# A nanobody against the ribonuclease VapC

The target is VapC from an Acidimicrobiia bacterium: MILADTSAWMEYDRGTDSPAHRKLVELIAEGGQNVAVTEPVLMEVLGGANDDQNHQRLYNLLTSLSWLAMNPAADFEGAARINRVCRTSGVAAPGYIVCMIANIAMRTESEILTADQDFHRVAELFPLKFAAMP

The starting nanobody is: QVQLVESGGGSVQAGGSLRLSCAASGSISRILVMGWYRQAPGKQRELVAAIVDNGSTYYADFVKGRFTISRDNAKNTVYLQMNSLKPEDTAVYYCKARVTLWGRIIGGDDYWGQGTQVTVSS

In silico complex, binder last:
């Protein structure tokens, strides 16, 4: 399963022709079953919408994909651990939402699809895996 | 509670044309993507063409402009116009859709048609 983060969906929605955009186009054309969304990604993508029409379009797209449900007991604690370990190990700590998405990906044995370098900082210290991009 | 019904398969000589149809019915709220896959004997099932909710179309490289996918949103139906058919196009063609059911807020499900045989003789 590939978990696409907020930055990847922003590339897709804007049509930037970046590696993340092209990978999402491929995954959706192949049927959309191998790409997933999770609650923090949905929240951030919808929070970036410019109006209610764009919000509804993004909502419909993201809720039609596979779903990796957040586990509050595991994912809040895991995000806190990832942030603390990065900070105390001399790695610039990513924000808590990035840490939560990374924890969800590792807990669900999923690969991250992202255009955000913050995930690579997490991967310096944790077994976070990345989707191949064209 | 979704059914995909395929039609339009059959036998044709090389260079001929066929038009496949796939109608989706049931408790459908949204369809993200509909597409056509094919499976020849002894081969894995492969994507032929897909059409996404936003109208974007995608084709496998082996199509080379010979096939056209289209959609009638009012009927939840997709069509595959297959021109300049070759013997290597002989396969079972399957319709697939990713559908969100009425009453579901989150998550889509995959549905497959039963397949329709296309046979291209030389």
């Amino acid at each position: 399963m590939i978990l696409a983060d907020t930055s990847a969906w922003m590339e897709y929605d804007r049509g930037t022709d970046s590696p993340a955009h092209r990978k999402l186009v491929e995954l959706i054309a192949e049927g959309g079953q191998n790409v997933a969304v999770t609650e923090p990604v949905l929240m951030e993508v919808l929070g970036g919408a410019n109006d209610d029409q764009n919000h509804q379009r993004l909502y419909n797209l993201l809720t039609s994909l596979s779903w990796l449900a957040m586990n509050p007991a595991a994912d809040f604690e895991g995000a806190a651990r990832i942030n603390r370990v990065c900070r105390t190990s001399g790695v610039a700590a990513p924000g808590y939402i990035v840490c939560m998405i990374a924890n969800i990906a590792m807990r669900t044995e999923s690969e991250i699809l992202t255009a955000d370098q913050d995930f690579h900082r997490v991967a310096e210290l944790f077994p976070l895996k990345f989707a191949a991009m064209p | 509670q979704v059914q995909l019904v395929e039609s339009g398969g059959g036998s044709v000589q090389a260079g001929g044309s066929l038009r496949l149809s796939c109608a989706a019915s049931g408790s459908i709220s949204r369809i993200l993507v509909m597409g056509w896959y094919r499976q020849a004997p002894g081969k894995q099932r492969e994507l032929v063409a897909a059409i996404v909710d936003n109208g974007s179309t995608y084709y496998a490289d082996f199509v080379k402009g010979r096939f056209t996918i289209s959609r009638d949103n009012a009927k939840n139906t997709v069509y595959l116009q297959m021109n300049s058919l070759k013997p290597e196009d002989t396969a079972v063609y399957y319709c697939k859709a990713r559908v969100t059911l009425w009453g579901r807020i989150i998550g889509g499900d995959d549905y497959w048609g039963q397949g329709t045989q296309v046979t291209v003789s030389s």

The site spans the target's helix ending at E30, the G31 to Q33 loop, and the stretch from N60 to W67. The binder's CDR2 and framework face the first helix, while CDR1 and CDR3 meet the other parts. Numbering is sequential along each chain. All structures and effects come from prediction and may not reflect real binding. Each variant is compared with the baseline, the best design so far.

## CDR3 and CDR1 around target S64

With I to L at position 106, predicted affinity holds steady. The leucine keeps this CDR3 position's contact with target W67 and adds T63, while binder R30 loses its hydrogen bond to T63 and binder L32 leaves S64. These changes may offset each other.

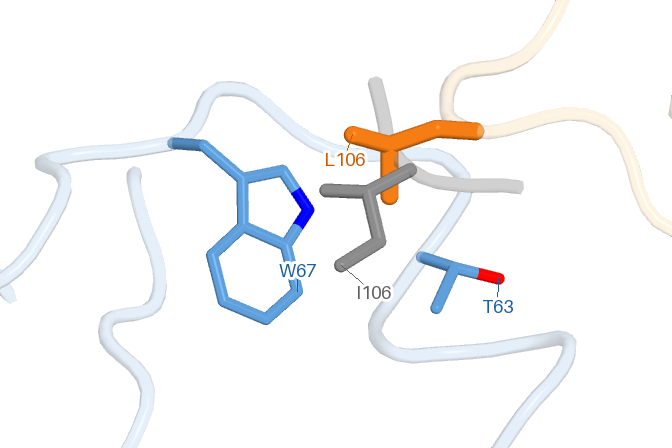
I to L at position 106 beside target T63 and W67, with the old side chain gray, the new one orange and target residues blue. The close-ups each come from a single predicted structure, whose polar contacts are dashed; only those that persist from model to model count as bonds in the text.

For A to M at position 50 with R to L at position 98, the result is a large loss in predicted binding. Binder A50 sits against target A29, and binder R98 hydrogen bonds to S66 and the backbone of S64. The variant has no reliable pose, and either crowding by methionine or the loss of those bonds could be responsible.

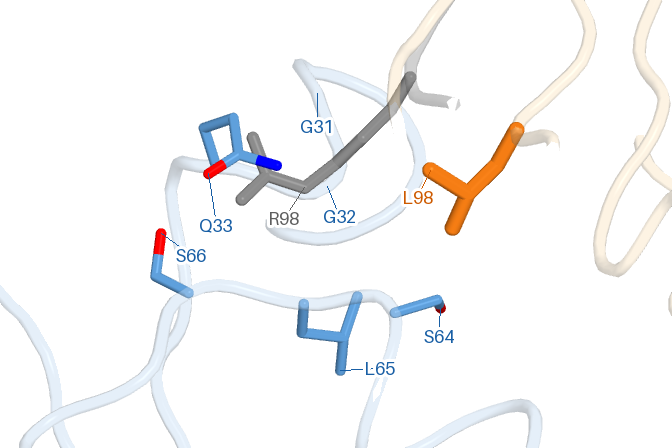
R to L at position 98, with target G31 to Q33 and S64 to S66.

L to R at position 32 likely disfavors complex formation strongly. This CDR1 leucine rests on target S64, and with arginine no dependable pose emerges. A long, charged side chain may be hard to bury here.

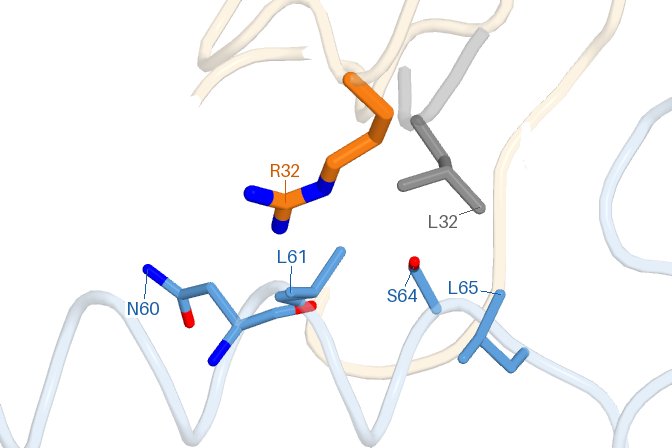
L to R at position 32, with target N60, L61, S64 and L65.

Under L to P at position 32 plus G to S at position 107, predicted affinity falls sharply. The pose becomes uncertain, putting in doubt both the leucine's packing and the backbone hydrogen bond from binder G107 to target T63. Either swap could restrict its loop's shape.

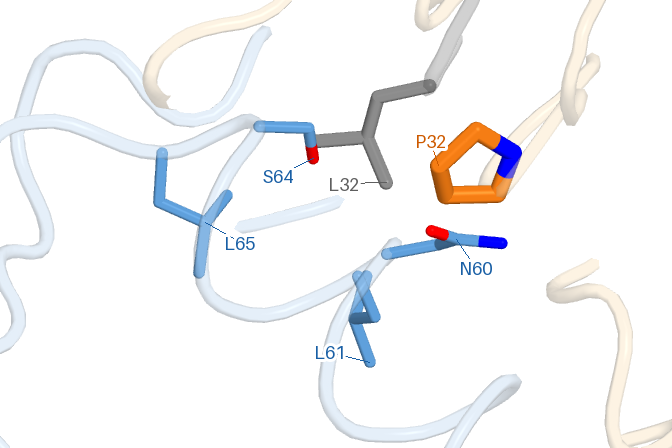
L to P at position 32, with target N60, L61, S64 and L65.

## Position 58 and the CDR3 edge

For Y to E at position 58, modelled binding shows a loss. The CDR2 tyrosine lies on target A29, whereas the glutamate variant cannot be placed with confidence. Repulsion from target E26 and E30 is a plausible cause.

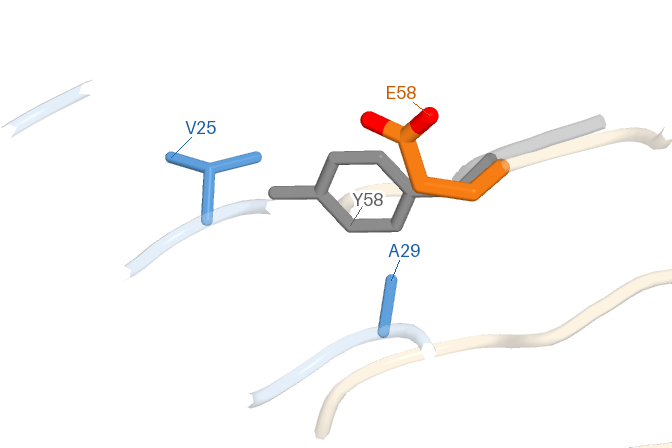
Y to E at position 58, with target V25 and A29.

Y to R at position 58 with G to T at position 107 likely weighs heavily against complex formation. The swaps alter the binder residues touching target A29 and T63, and no trustworthy pose remains to separate their effects.

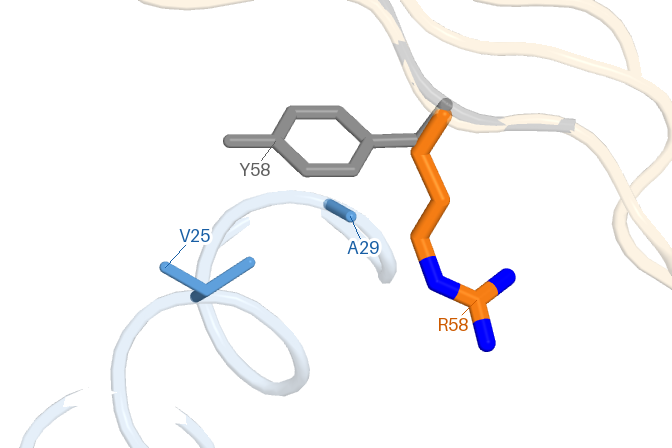
Y to R at position 58, laid onto the baseline pose, with target V25 and A29.

With I to F at position 106, expected affinity is about the same. The ring packs against target T63 instead of W67, and binder R30 and L32 give up the same contacts as with leucine. Extra hydrophobic bulk seems to buy nothing.

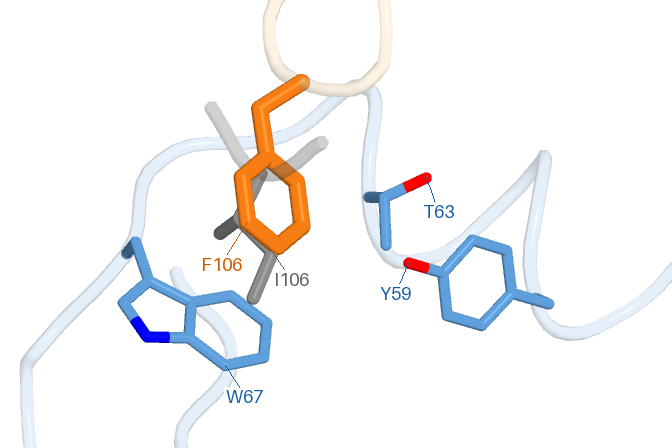
I to F at position 106, with target Y59, T63 and W67.

For Y to R at position 58 alone, predicted binding is on a par with the baseline. Arginine keeps target A29, reaches E30 and forms a salt bridge with E26. Elsewhere, the backbone of binder I105 bonds to target Y59, while binder R30 loses its bond to T63. Since arginine is tolerated, the earlier pair's loss points to threonine at 107.

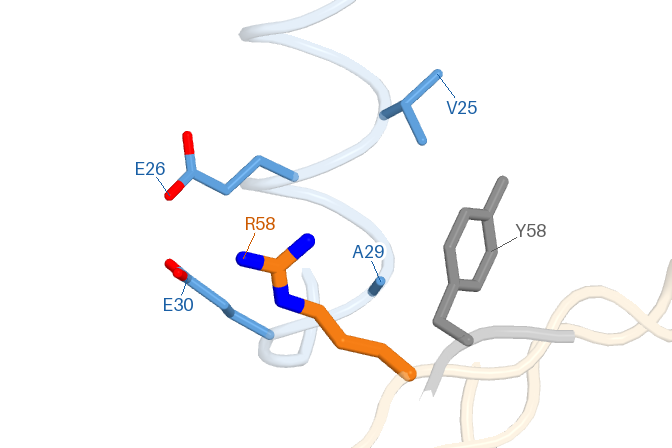
Y to R at position 58, with target V25, E26, A29 and E30.

I to Q at position 106 likely favors complex formation, and this variant becomes the baseline. Packing on target W67 gives way to a backbone-to-backbone hydrogen bond with T63. Binder T100 now touches S64 and binder D110 bonds to Q33, though binder R30 loses its bond to T63. As the new bond at 106 uses no side-chain atoms, glutamine may help by letting the loop settle differently.

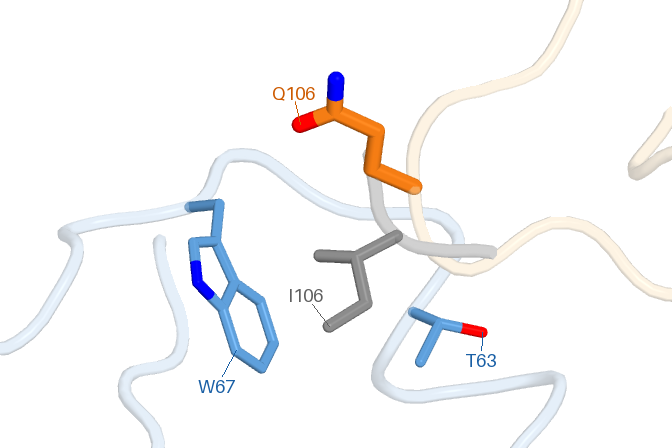
I to Q at position 106, with target T63 and W67.

## The target's G31 loop and neighboring helices

Under D to Y at position 110, predicted affinity barely moves. Aspartate's hydrogen bond to target Q33 is exchanged for packing on G31 and a bond to its backbone. Binder T100 and G107 lose their contacts with S64 and T63, perhaps cancelling any benefit.

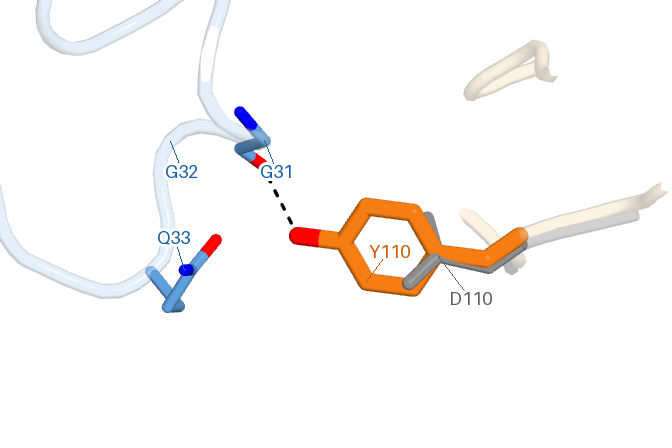
D to Y at position 110, with target G31, G32 and Q33.

For Y to V at position 58 with G to L at position 107, the prediction is a large loss of binding. No firm pose is found. Valine may be too short to cover target E26 and A29 as tyrosine does in this baseline, and leucine may distort the backbone near T63.

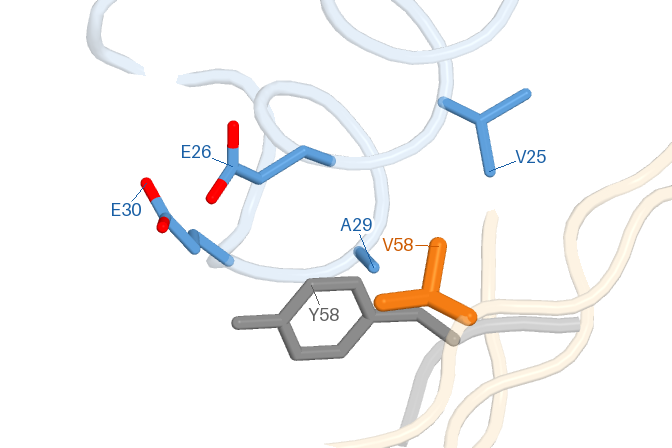
Y to V at position 58, with target V25, E26, A29 and E30.

N to K at position 54 with Y to W at position 58 likely leaves complex formation unaffected. Tryptophan keeps tyrosine's contacts with target E26 and A29. Lysine gives up asparagine's packing and backbone bond at target Y12 and brings positive charge near target R57, as does binder R30. Binder D110 also loses its bond to Q33, but new packing by binder R30 on R57 and binder L32 on L61 may compensate.

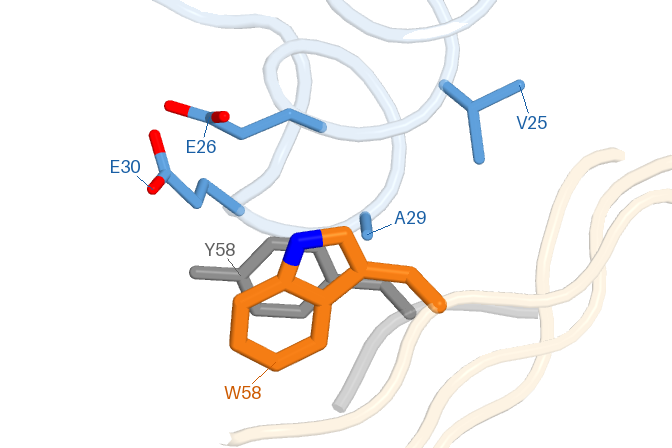
Y to W at position 58, with target V25, E26, A29 and E30.

With R to W at position 98 and G to A at position 108, predicted affinity goes up, and both swaps are carried forward. In the outgoing baseline, binder R98 bonds to the backbone of target G31. Tryptophan instead lies across G31, S64 and L65, a surface that plausibly suits a broad ring, while position 108 only grazes S64 before and after.

Binder R30, L32 and V52 gain packing on target R57, L61 and A29 respectively. Binder L32 leaves I28, T100 leaves S64, and G107 loses its bond to T63. The contacts suggest tryptophan matters more, but neither swap is tested alone.

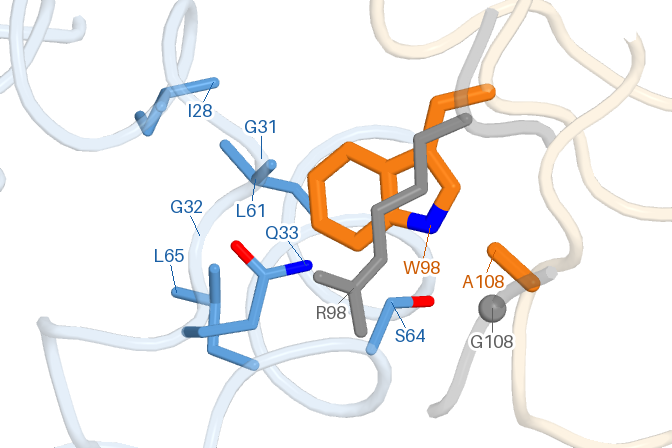
R to W at position 98 and G to A at position 108, with target I28, G31 to Q33, L61, S64 and L65.

## CDR2 and CDR1 around target Y12 and I28

For S to W at position 56, computed binding is weaker than the baseline's. Serine hydrogen bonds to target H21 and touches V25, whereas tryptophan packs on G15, H21 and V25 without that bond. Binder Q106 gains a bond to Y59, but binder L32 leaves L61. The wider contact apparently does not repay these losses.

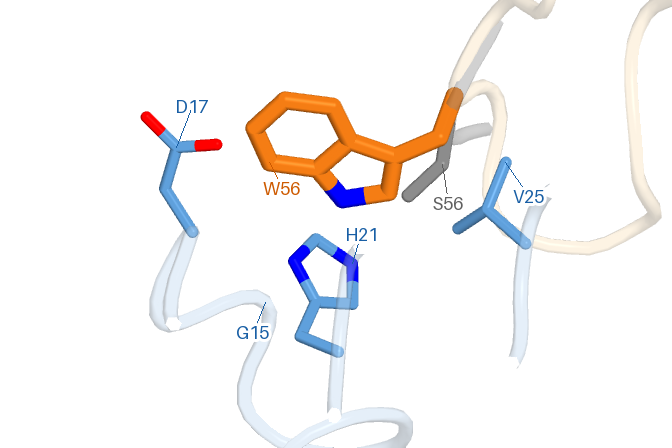
S to W at position 56, with target G15, D17, H21 and V25.

R to I at position 30 with D to R at position 53 likely hinders complex formation severely. In the baseline, binder R30 packs on target R57 and N60, and binder D53 bonds to Y12 and forms a salt bridge with R57. The variant has no credible pose. Reversing the charge opposite R57 is a natural suspect, though isoleucine may contribute.

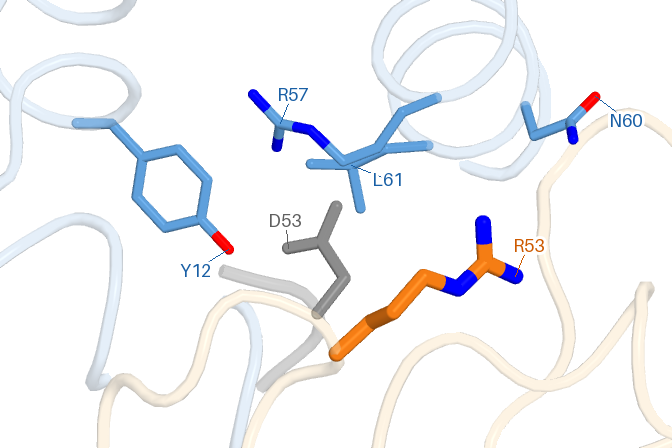
D to R at position 53, laid onto the baseline pose, with target Y12, R57, N60 and L61.

Under L to G at position 32 plus Y to N at position 58, expected affinity drops steeply and the pose is unresolved. Both swaps shrink packing side chains, one against target L61 and the other against E26 and A29, so either could be the cause.

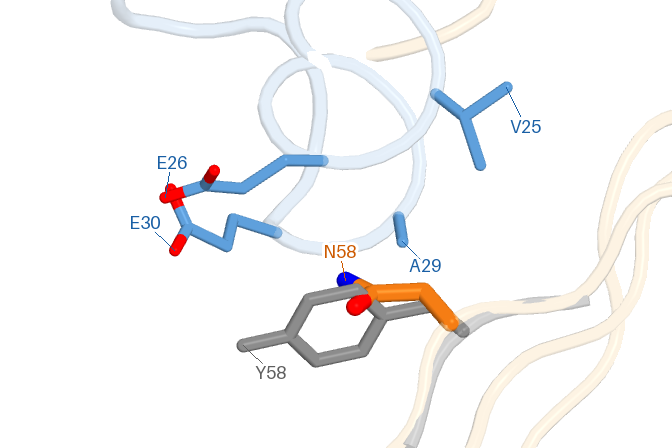
Y to N at position 58, laid onto the baseline pose, with target V25, E26, A29 and E30.

For N to G at position 54, the result is a loss in predicted binding. Glycine keeps none of asparagine's hold on target Y12. Binder D53 also loses its bond to Y12, and binder V52 comes off I28 and A29. Since lysine was tolerated in an earlier pair, glycine may hurt by loosening CDR2 as a whole.

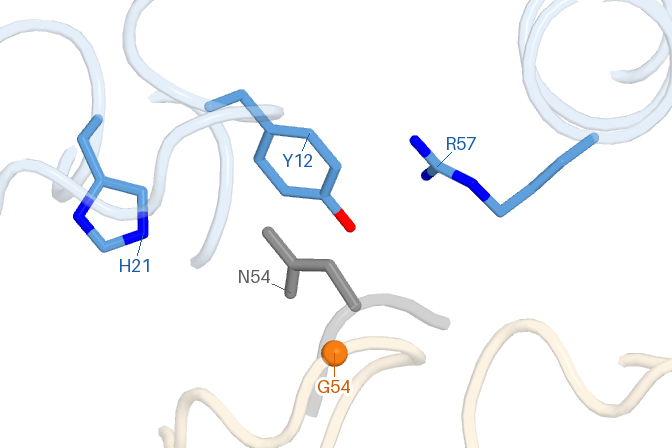
N to G at position 54, with target Y12, H21 and R57.

V to A at position 33 with W to E at position 102 likely promotes complex formation, and both swaps are kept. Alanine touches target I28 as valine does, and neither residue at 102 makes lasting target contact. Binder W98 now reaches I28, and binder K96 bonds to the backbone of E30. The smaller alanine may make room for W98, but the contacts cannot tell us what glutamate contributes.

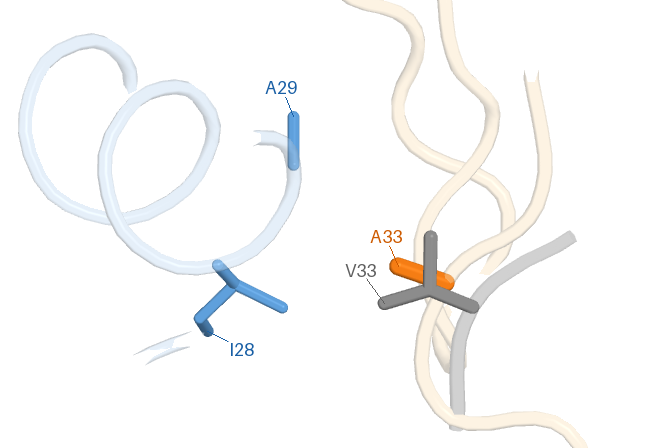
V to A at position 33, with target I28 and A29.

## The whole interface

The best design overall carries A33, W98, E102, Q106 and A108. Its interface is confidently modelled, and it is predicted to bind far better than the start: QVQLVESGGGSVQAGGSLRLSCAASGSISRILAMGWYRQAPGKQRELVAAIVDNGSTYYADFVKGRFTISRDNAKNTVYLQMNSLKPEDTAVYYCKAWVTLEGRIQGADDYWGQGTQVTVSS

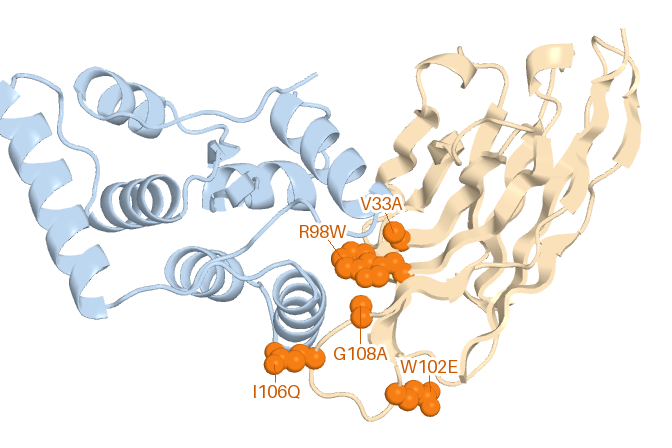
The final complex, with the target pale blue, the binder pale orange and the changed side chains as orange spheres.

The predictions favor nonpolar packing at the center of this site. Binder W98 covers target I28, G31, G32, S64 and L65, binder L32 meets L61, and binder A33, L47, A50 and V52 gather around I28 and A29. Position 58 appears to need a large side chain over target E26 and A29, with tyrosine, tryptophan and arginine all tolerated.

Around that center they favor polar partners: binder D53 and N54 at target Y12, a small hydrogen-bonding S56 at H21, and K96 at the backbone of E30. Glutamine at 106 fares better than the hydrophobic options, although it has no steady contact in the final model.

The predictions argue against arginine at 32, glutamate at 58, glycine at 54 and tryptophan at 56. On the weaker evidence of paired swaps, they also favor keeping glycine at 107 and avoiding positive charge at 53, opposite target R57.